The target was the calponin-homology domain of mouse gamma-parvin.

Target sequence: EELQKVLMEWINTTLLPEHIVVRSLEEDMFDGLILHHLFQKLASLKLEVEEISLTSASQRHKLGVILEAVNQNLQVEEKQAKWSVETIFNKDLLATLHLLVALAKRFQ

Starting nanobody, numbered sequentially along the chain: QLQLVESGGGLVQAGGSLRLSCTASGSTGDMGWFRQGPGKEREFVAYIRAGNGNTYYADSVKGRFTISRDNAKNTLYLQMNSLKSEDTAVYYCAAQDLYNKDLAVWGKGTRVTVSS

Structure prediction before any mutation:
């Protein structure tokens, strides 16, 4: 609960210039939309993915591209990660928290 | 089967405003506006998340366009202010199907022309 509040404040502060507001970590992170903007801002890079995807299949694909880039930056093997496309897409709060904590530790 | 019907397009002078509407025949998931200008590819304009109502905008329209949704009327709106000639396009409403999330539904589009 306190961890969620701290992470949410960090994300919302980071994305303030983008006018993006996160109100629920797992509900807002699941399809890669927020993570797309967040990771690009933190890592100062651009990913070649669609900005908006309207179907589950395209959303999963986008999330996969983003997580692969994230995992490479964090130097985390897919087998070792406590998150995956499936867990993030299914709005698993624990997996979402593990991902966000890893990003916060890397870029704080 | 979900249907989307846009309205509100027309001719407007640069600097003017226009409000587009999109009425859905039933409940939808996420919704958005896209547009296709003459000789250009279709591009994202604005998007609204069904659950929490969060909104997202293309950089080219931030600060000028506002997306909103009236769930009681199954209607999506796009308020377009400070219009520029480059906003000239056919504007399409799109929605994720609530029951089949692998299906996106598109309207037929409404034409917006911004004259200088």
């Amino acid at each position: 609960e306190e961890l969620q509040k701290v992470l949410m404040e960090w994300i919302n502060t980071t994305l303030l210039p983008e006018h993006i507001v996160v109100r629920s970590l797992e509900e807002d992170m699941f399809d890669g939309l927020i993570l797309h903007h967040l990771f690009q801002k933190l890592a100062s890079l651009k990913l070649e993915v669609e900005e908006i995807s309207l179907t589950s299949a395209s959303q999963r694909h986008k999330l996969g591209v983003i997580l692969e880039a994230v995992n490479q930056n964090l130097q985390v093997e897919e087998k070792q990660a406590k998150w995956s496309v499936e867990t993030i897409f299914n709005k698993d709060l624990l997996a979402t928290l593990h991902l966000l904590v890893a990003l916060a530790k890397r870029f704080q | 089967q979900l249907q989307l019907v846009e309205s509100g397009g027309g001719l407007v002078q640069a600097g003017g405003s226009l409000r587009l509407s999109c009425t859905a025949s039933g409940s939808t998931g996420d919704m958005g506006w896209f547009r296709q200008g003459p000789g250009k590819e279709r591009e994202f304009v604005a998007y609204i998340r069904a659950g929490n109502g969060n909104t997202y905008y293309a950089d080219s329209v931030k600060g000028r366009f506002t997306i909103s949704r009236d769930n009681a009327k199954n209607t999506l709106y796009l308020q377009m202010n400070s219009l520029k000639s480059e906003d000239t396009a056919v504007y399409y409403c799109a929605a994720q199907d609530l029951y089949n999330k692998d299906l996106a539904v598109w309207g037929k589009g409404t034409r917006v022309t911004v004259s200088s």

Every structure and binding effect here came from computation, and none was measured.

Round 1 tried G53A/D102I. The nanobody's G53 had no lasting contact, while D102 hydrogen-bonded to the backbone of target A57. For binding to the target, the prediction was unfavorable. A53 only grazed target R23, and I102 grazed target T55 and S56. Isoleucine's side chain cannot hydrogen-bond, which may explain the loss, though neither change was tried alone. The starting design remained the template, the best so far and the base for the next changes.

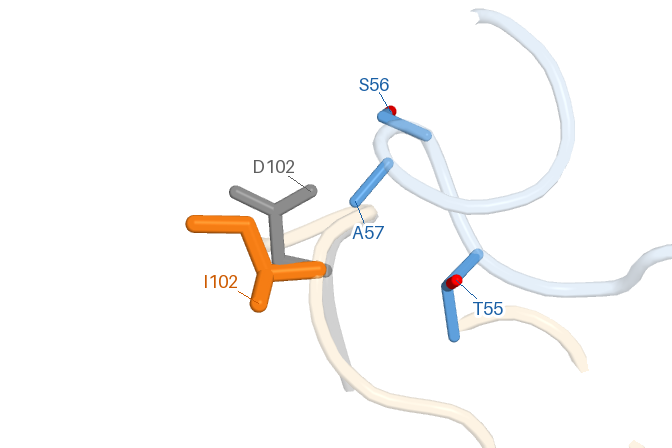
D102I beside target T55, S56 and A57, with the old side chain gray, the new one orange and target residues blue. Only one of the repeated predictions is pictured each time, with dashes for its possible hydrogen bonds; the description keeps to bonds found in a majority of the models.

Round 2 tried N52S/N54T. N52 hydrogen-bonded to target R23 and D28, and N54 to target R23 and the V21 backbone. The variant's predicted affinity rose above the template's. Both new hydroxyls bonded to target D28, with T54 also resting against it, and binder R49 gained a salt bridge there. Short hydroxyl side chains probably suited that carboxylate. The pair shared the credit and entered the template together.

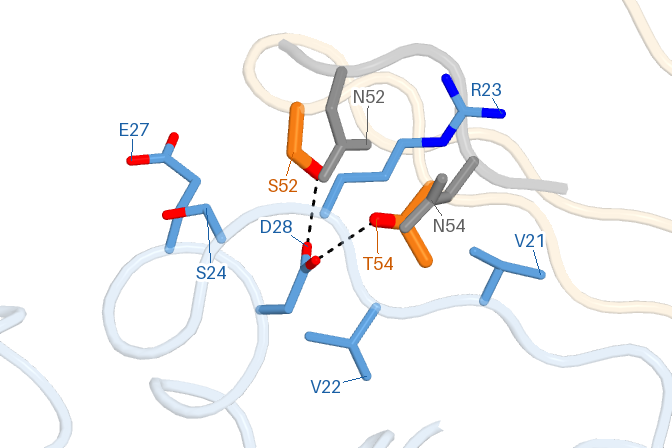
N52S/N54T near target V21, R23, S24 and D28.

Round 3 brought R49Y. The arginine formed salt bridges with target D28 and D31 and leaned on F30. Set against the template, the variant's modelled binding was superior. Y49 lay against target F30, D31 and I34 and hydrogen-bonded to D31, while binder Y47, T54 and Q96 gained hydrogen bonds. A ring with a polar tip seemed to match this partly greasy, partly acidic patch better than a charge did. Y49 joined the template.

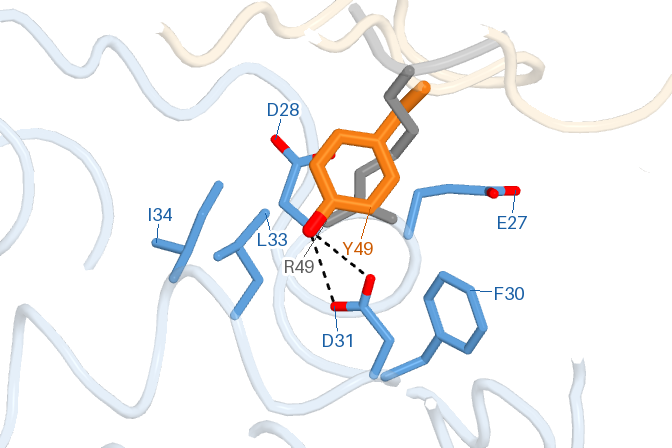
R49Y among target D28, F30, D31 and I34.

In round 4 came S52N/K101L. S52 hydrogen-bonded to target D28, and K101 paired backbone to backbone with target S56. With these changes, the computed interaction was severely undermined. Both bonds survived, and N52 also reached target R23, but binder T54, K62 and Q96 lost hydrogen bonds. The longer asparagine may have nudged the interface out of register, though K101L could have contributed.

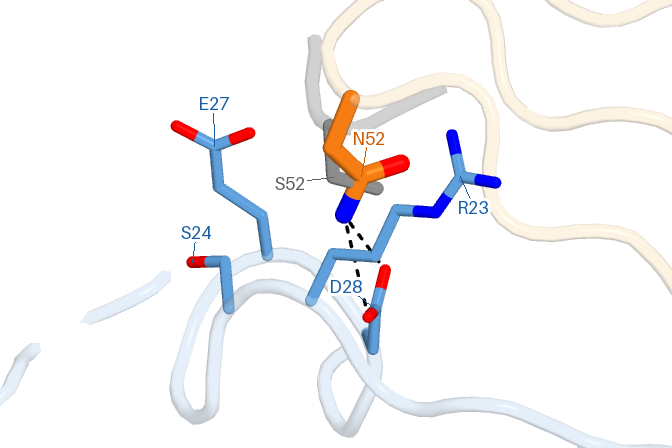
S52N beside target R23, S24, E27 and D28.

Round 5 tried A95F/D102L. A95 just brushed target L54, and D102 held the backbone of target A57. The forecast for binding was strongly unfavorable. No reliable bound arrangement emerged, so contacts could not explain the result. As in round 1, a hydrophobic residue had replaced D102, making that change a suspect.

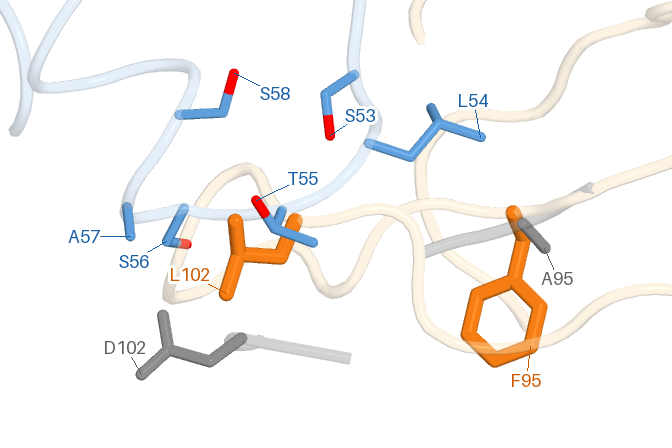
A95F/D102L laid onto the template's pose, near target L54, T55, S56 and A57.

Round 6 made the single change S52R, replacing the serine bonded to target D28. Predicted affinity sank below the template's. R52 lay along target R23 and S24 and bonded to the R23 backbone, without forming a salt bridge to D28. It was probably too long to engage the acid that serine reached.

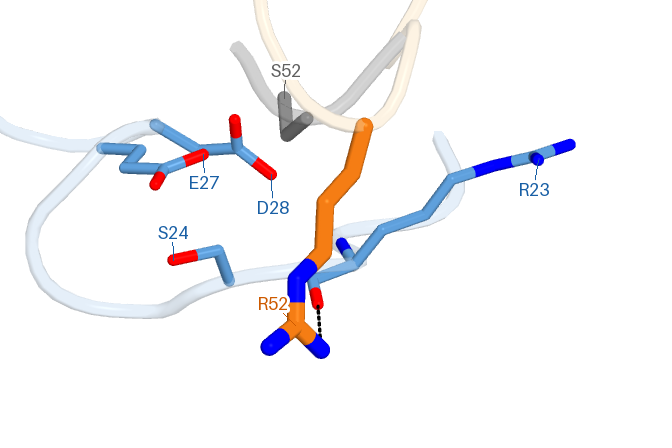
S52R with target R23, S24, E27 and D28.

Round 7 combined S52N/A95K, altering the serine at target D28 and the alanine skimming target L54. Compared with the template, modelled binding was far inferior. N52 bonded to target R23 and D28, K95 found no stable partner, and binder Y47 lost its hold on target L54 and Q59. Asparagine at 52 had now featured in two large setbacks, which suggested a role without isolating it.

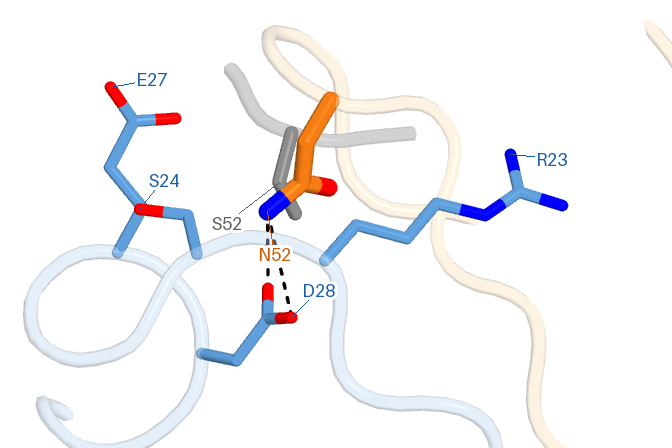
S52N near target R23, S24, E27 and D28.

Round 8 tried T54S. The threonine hydrogen-bonded to the target's R23 backbone and to D28, and also pressed against D28. Through this change, the predicted interaction was weakened. Serine kept those bonds and even reached the backbone of target V21, but no longer nestled against D28. Threonine's methyl group probably gave a fit that extra hydrogen bonding could not replace.

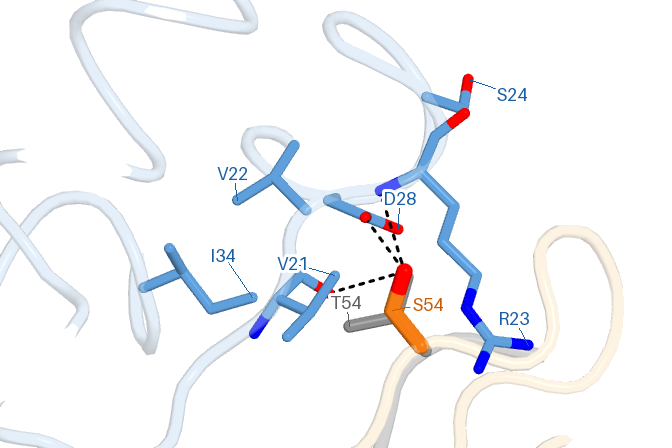
T54S beside target V21, R23 and D28.

Round 9 brought T54R/L103A, changing that same threonine at target R23 and D28, along with a leucine that grazed target T55. For binding, the computed effect was very unfavorable. R54 made a salt bridge with target D28 and touched I34, but gave up the R23 backbone, and binder Y49 lost its contact with target I34. A103 still grazed T55. The arginine may have crowded the tyrosine off its patch.

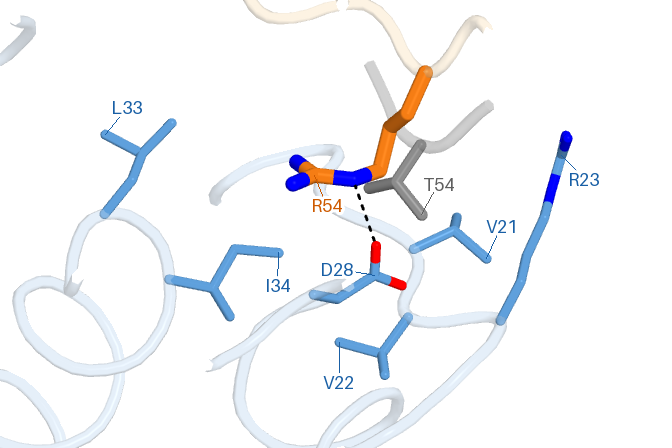
T54R among target R23, D28, L33 and I34.

Round 10 tried Y49D/Y56P. Y49 covered target F30, D31 and I34, while Y56 lay against target I20, L33, H37 and I52 and hydrogen-bonded to H37. Expected affinity fell far below the template's. The variant could not be placed with confidence, leaving only general chemistry as a guide. Both rings were gone, aspartate would have faced an acidic patch, and proline might have distorted the backbone.

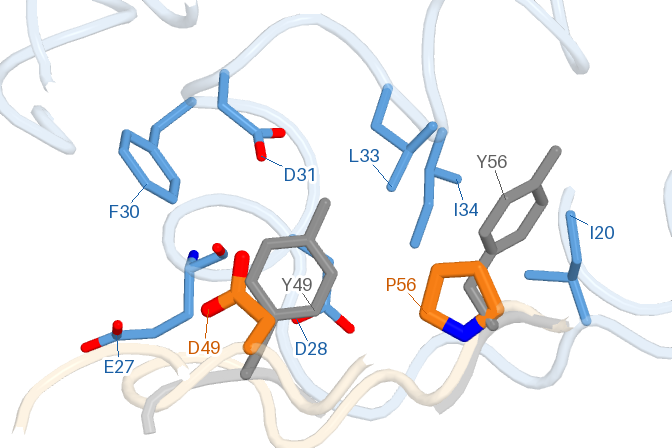
Y49D/Y56P laid onto the template's pose, near target I20, F30, D31, L33 and I34.

In round 11 came A94G, at an alanine that only skimmed target L54. Set beside the template, the variant's modelled binding was about the same. Glycine skimmed L54 too, and binder W106 settled against that leucine. The alanine's methyl apparently mattered little, and the template kept A94.

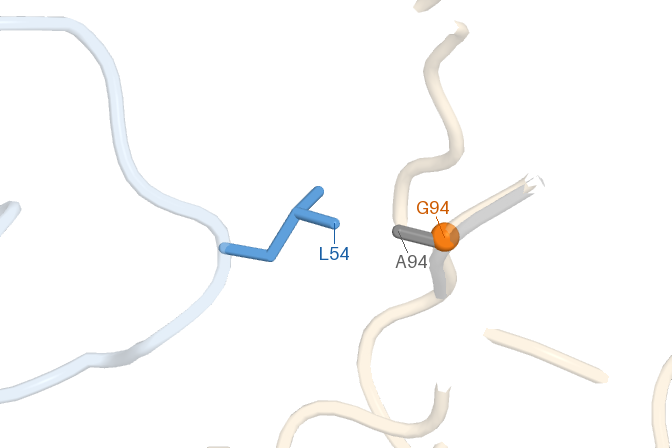
A94G next to target L54.

Round 12 paired Y49N/T54W. The tyrosine sat on target F30, D31 and I34, and the threonine bonded to target R23 and D28. Owing to these changes, the predicted interaction was badly undermined. There was no trustworthy pose from which to read contacts. Losing the ring at 49, forcing bulk into 54, or both could have been responsible.

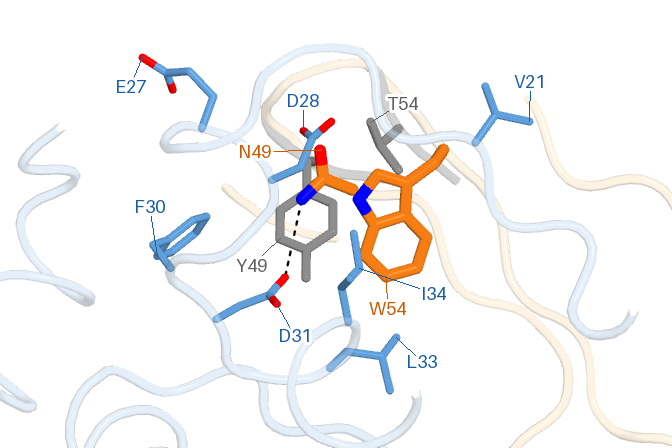
Y49N/T54W with target V21, D28, F30, D31 and I34.

Round 13 tried Q96R/K101T. Q96 rested on target L54 and hydrogen-bonded to its backbone and to target S56 and Q59, while K101 paired with the S56 backbone. The prediction for binding was unfavorable. R96 kept S56 and Q59 but let go of L54, whereas T101 kept the backbone pairing and bonded further to S56. The lost grip on L54 seemed the likelier cause.

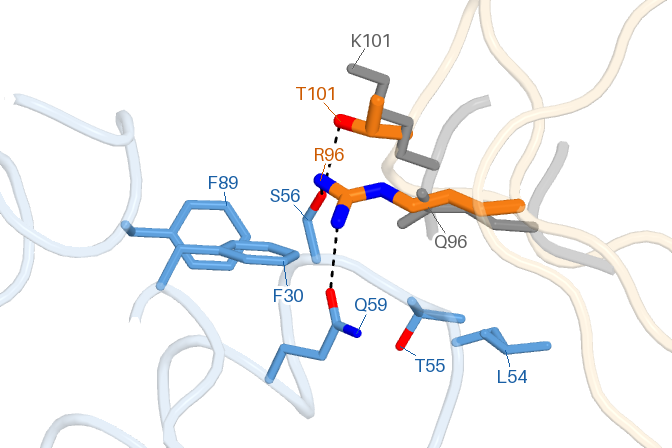
Q96R/K101T around target L54, T55, S56 and Q59.

Round 14 brought Y49R/L103S, at the tyrosine on target F30, D31 and I34 and the leucine brushing target T55. Computed affinity dropped below the template's. R49 recovered its salt bridges with target D28 and D31 but missed I34, and binder Y47, T54 and Q96 lost hydrogen bonds. S103 made only glancing contact. This looked much like round 3 in reverse, pointing to position 49.

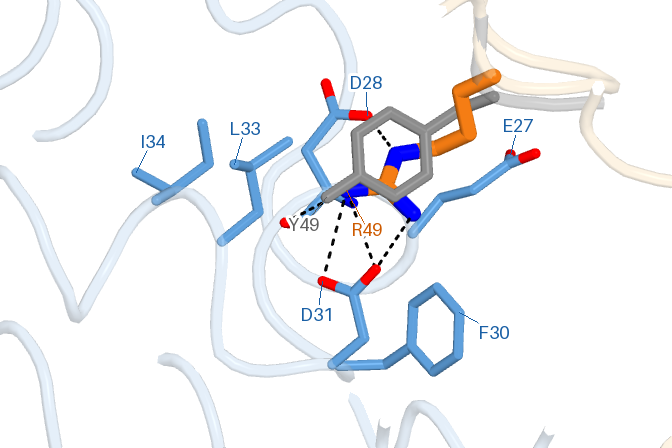
Y49R among target E27, D28, F30, D31 and I34.

Round 15 tried S52Y, again at the serine bonded to target D28. Against the template, predicted binding was inferior. The ring spread over target R23, S24 and E27, but the bond to D28 was gone. Tyrosine's hydroxyl presumably sat too far from the backbone to do serine's job.

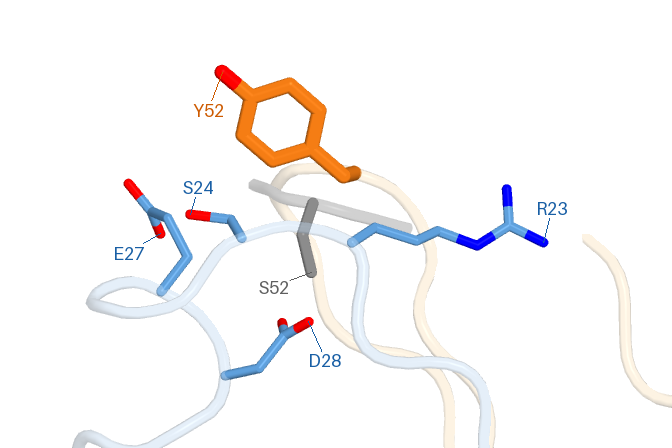
S52Y beside target R23, S24, E27 and D28.

Round 16 combined G51Y/S52Q. G51 lightly touched target E27, and S52 held target D28. With this pair, the modelled interaction was greatly weakened. Y51 leaned on target S24 and E27, and Q52 engaged target R23 in place of D28. Binder T54, K62 and Q96 lost the same hydrogen bonds as in round 4, so added bulk in this loop may have shifted the wider interface.

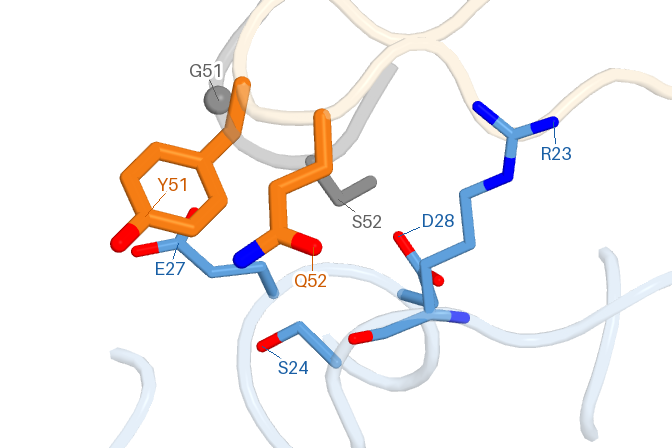
G51Y/S52Q near target R23, S24, E27 and D28.

In round 17 came Y49R/K101L, changing the tyrosine on target F30, D31 and I34 and the lysine paired with target S56. The expected effect on binding was unfavorable. R49 again traded I34 for salt bridges, while L101 kept the backbone pairing. The setback resembled that of round 14, suggesting that the arginine was the main cost and K101L a lesser one.

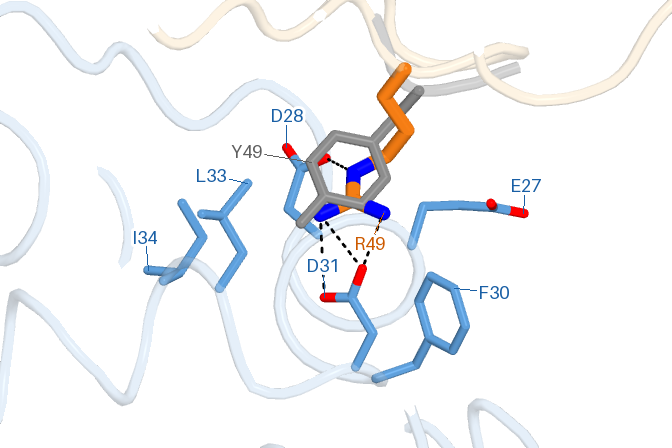
Y49R with target D28, F30, D31 and I34.

Round 18 tried A95R, at the alanine that brushed target L54. Predicted affinity stayed about level with the template's, and the change was not kept. R95 had no settled contact. Binder Y47 lost target L54 and Q59, but binder F34 picked up target I52 and L54, and binder Y56 bonded to target E51, perhaps in compensation. Since a long, positive side chain was tolerated here, S52N became the likelier cause of the loss in round 7.

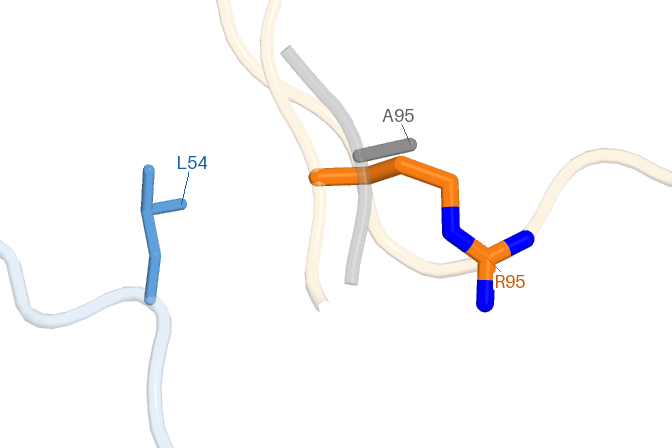
A95R next to target L54.

The best design overall was therefore the template from round 3, carrying R49Y/N52S/N54T. It was predicted to bind far better than the starting nanobody, with moderate confidence in the modelled interface.

Its sequence: QLQLVESGGGLVQAGGSLRLSCTASGSTGDMGWFRQGPGKEREFVAYIYAGSGTTYYADSVKGRFTISRDNAKNTLYLQMNSLKSEDTAVYYCAAQDLYNKDLAVWGKGTRVTVSS

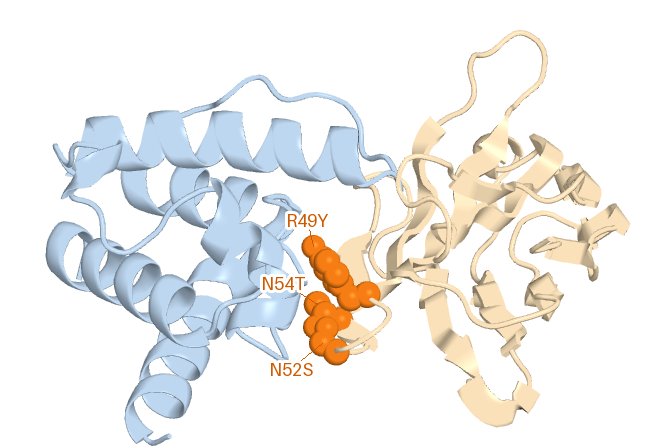
The whole final complex, with the target pale blue, the nanobody pale orange and the side chains of R49Y/N52S/N54T as orange spheres.

So what did this target want from a binder? At target D28, the predictions favored short hydroxyl side chains, with serine at binder position 52 and threonine, methyl included, at 54. Over target F30, D31 and I34, they favored tyrosine at 49, even above an arginine that made salt bridges. Around these, binder F44, Y47 and Y56 laid aromatic rings on the target's hydrophobic surface, binder Q96 held target L54, S56 and Q59, and binder K62 paired with target E18. Binder K101 and D102 bonded to the target backbone at S56 and A57, with 101 using its own backbone whichever side chain was tried. These surrounding positions were never changed singly, so their preferences were less certain.

The predictions argued against longer side chains at 52, against trimming 54 and against giving up the ring at 49. On the weaker evidence of paired changes, they also discouraged bulk at 54, proline at 56, arginine at 96 and hydrophobic residues at 102. Above all, an acidic patch was not reason enough to add positive charge, since a close fit with well-placed hydroxyls was predicted to serve better.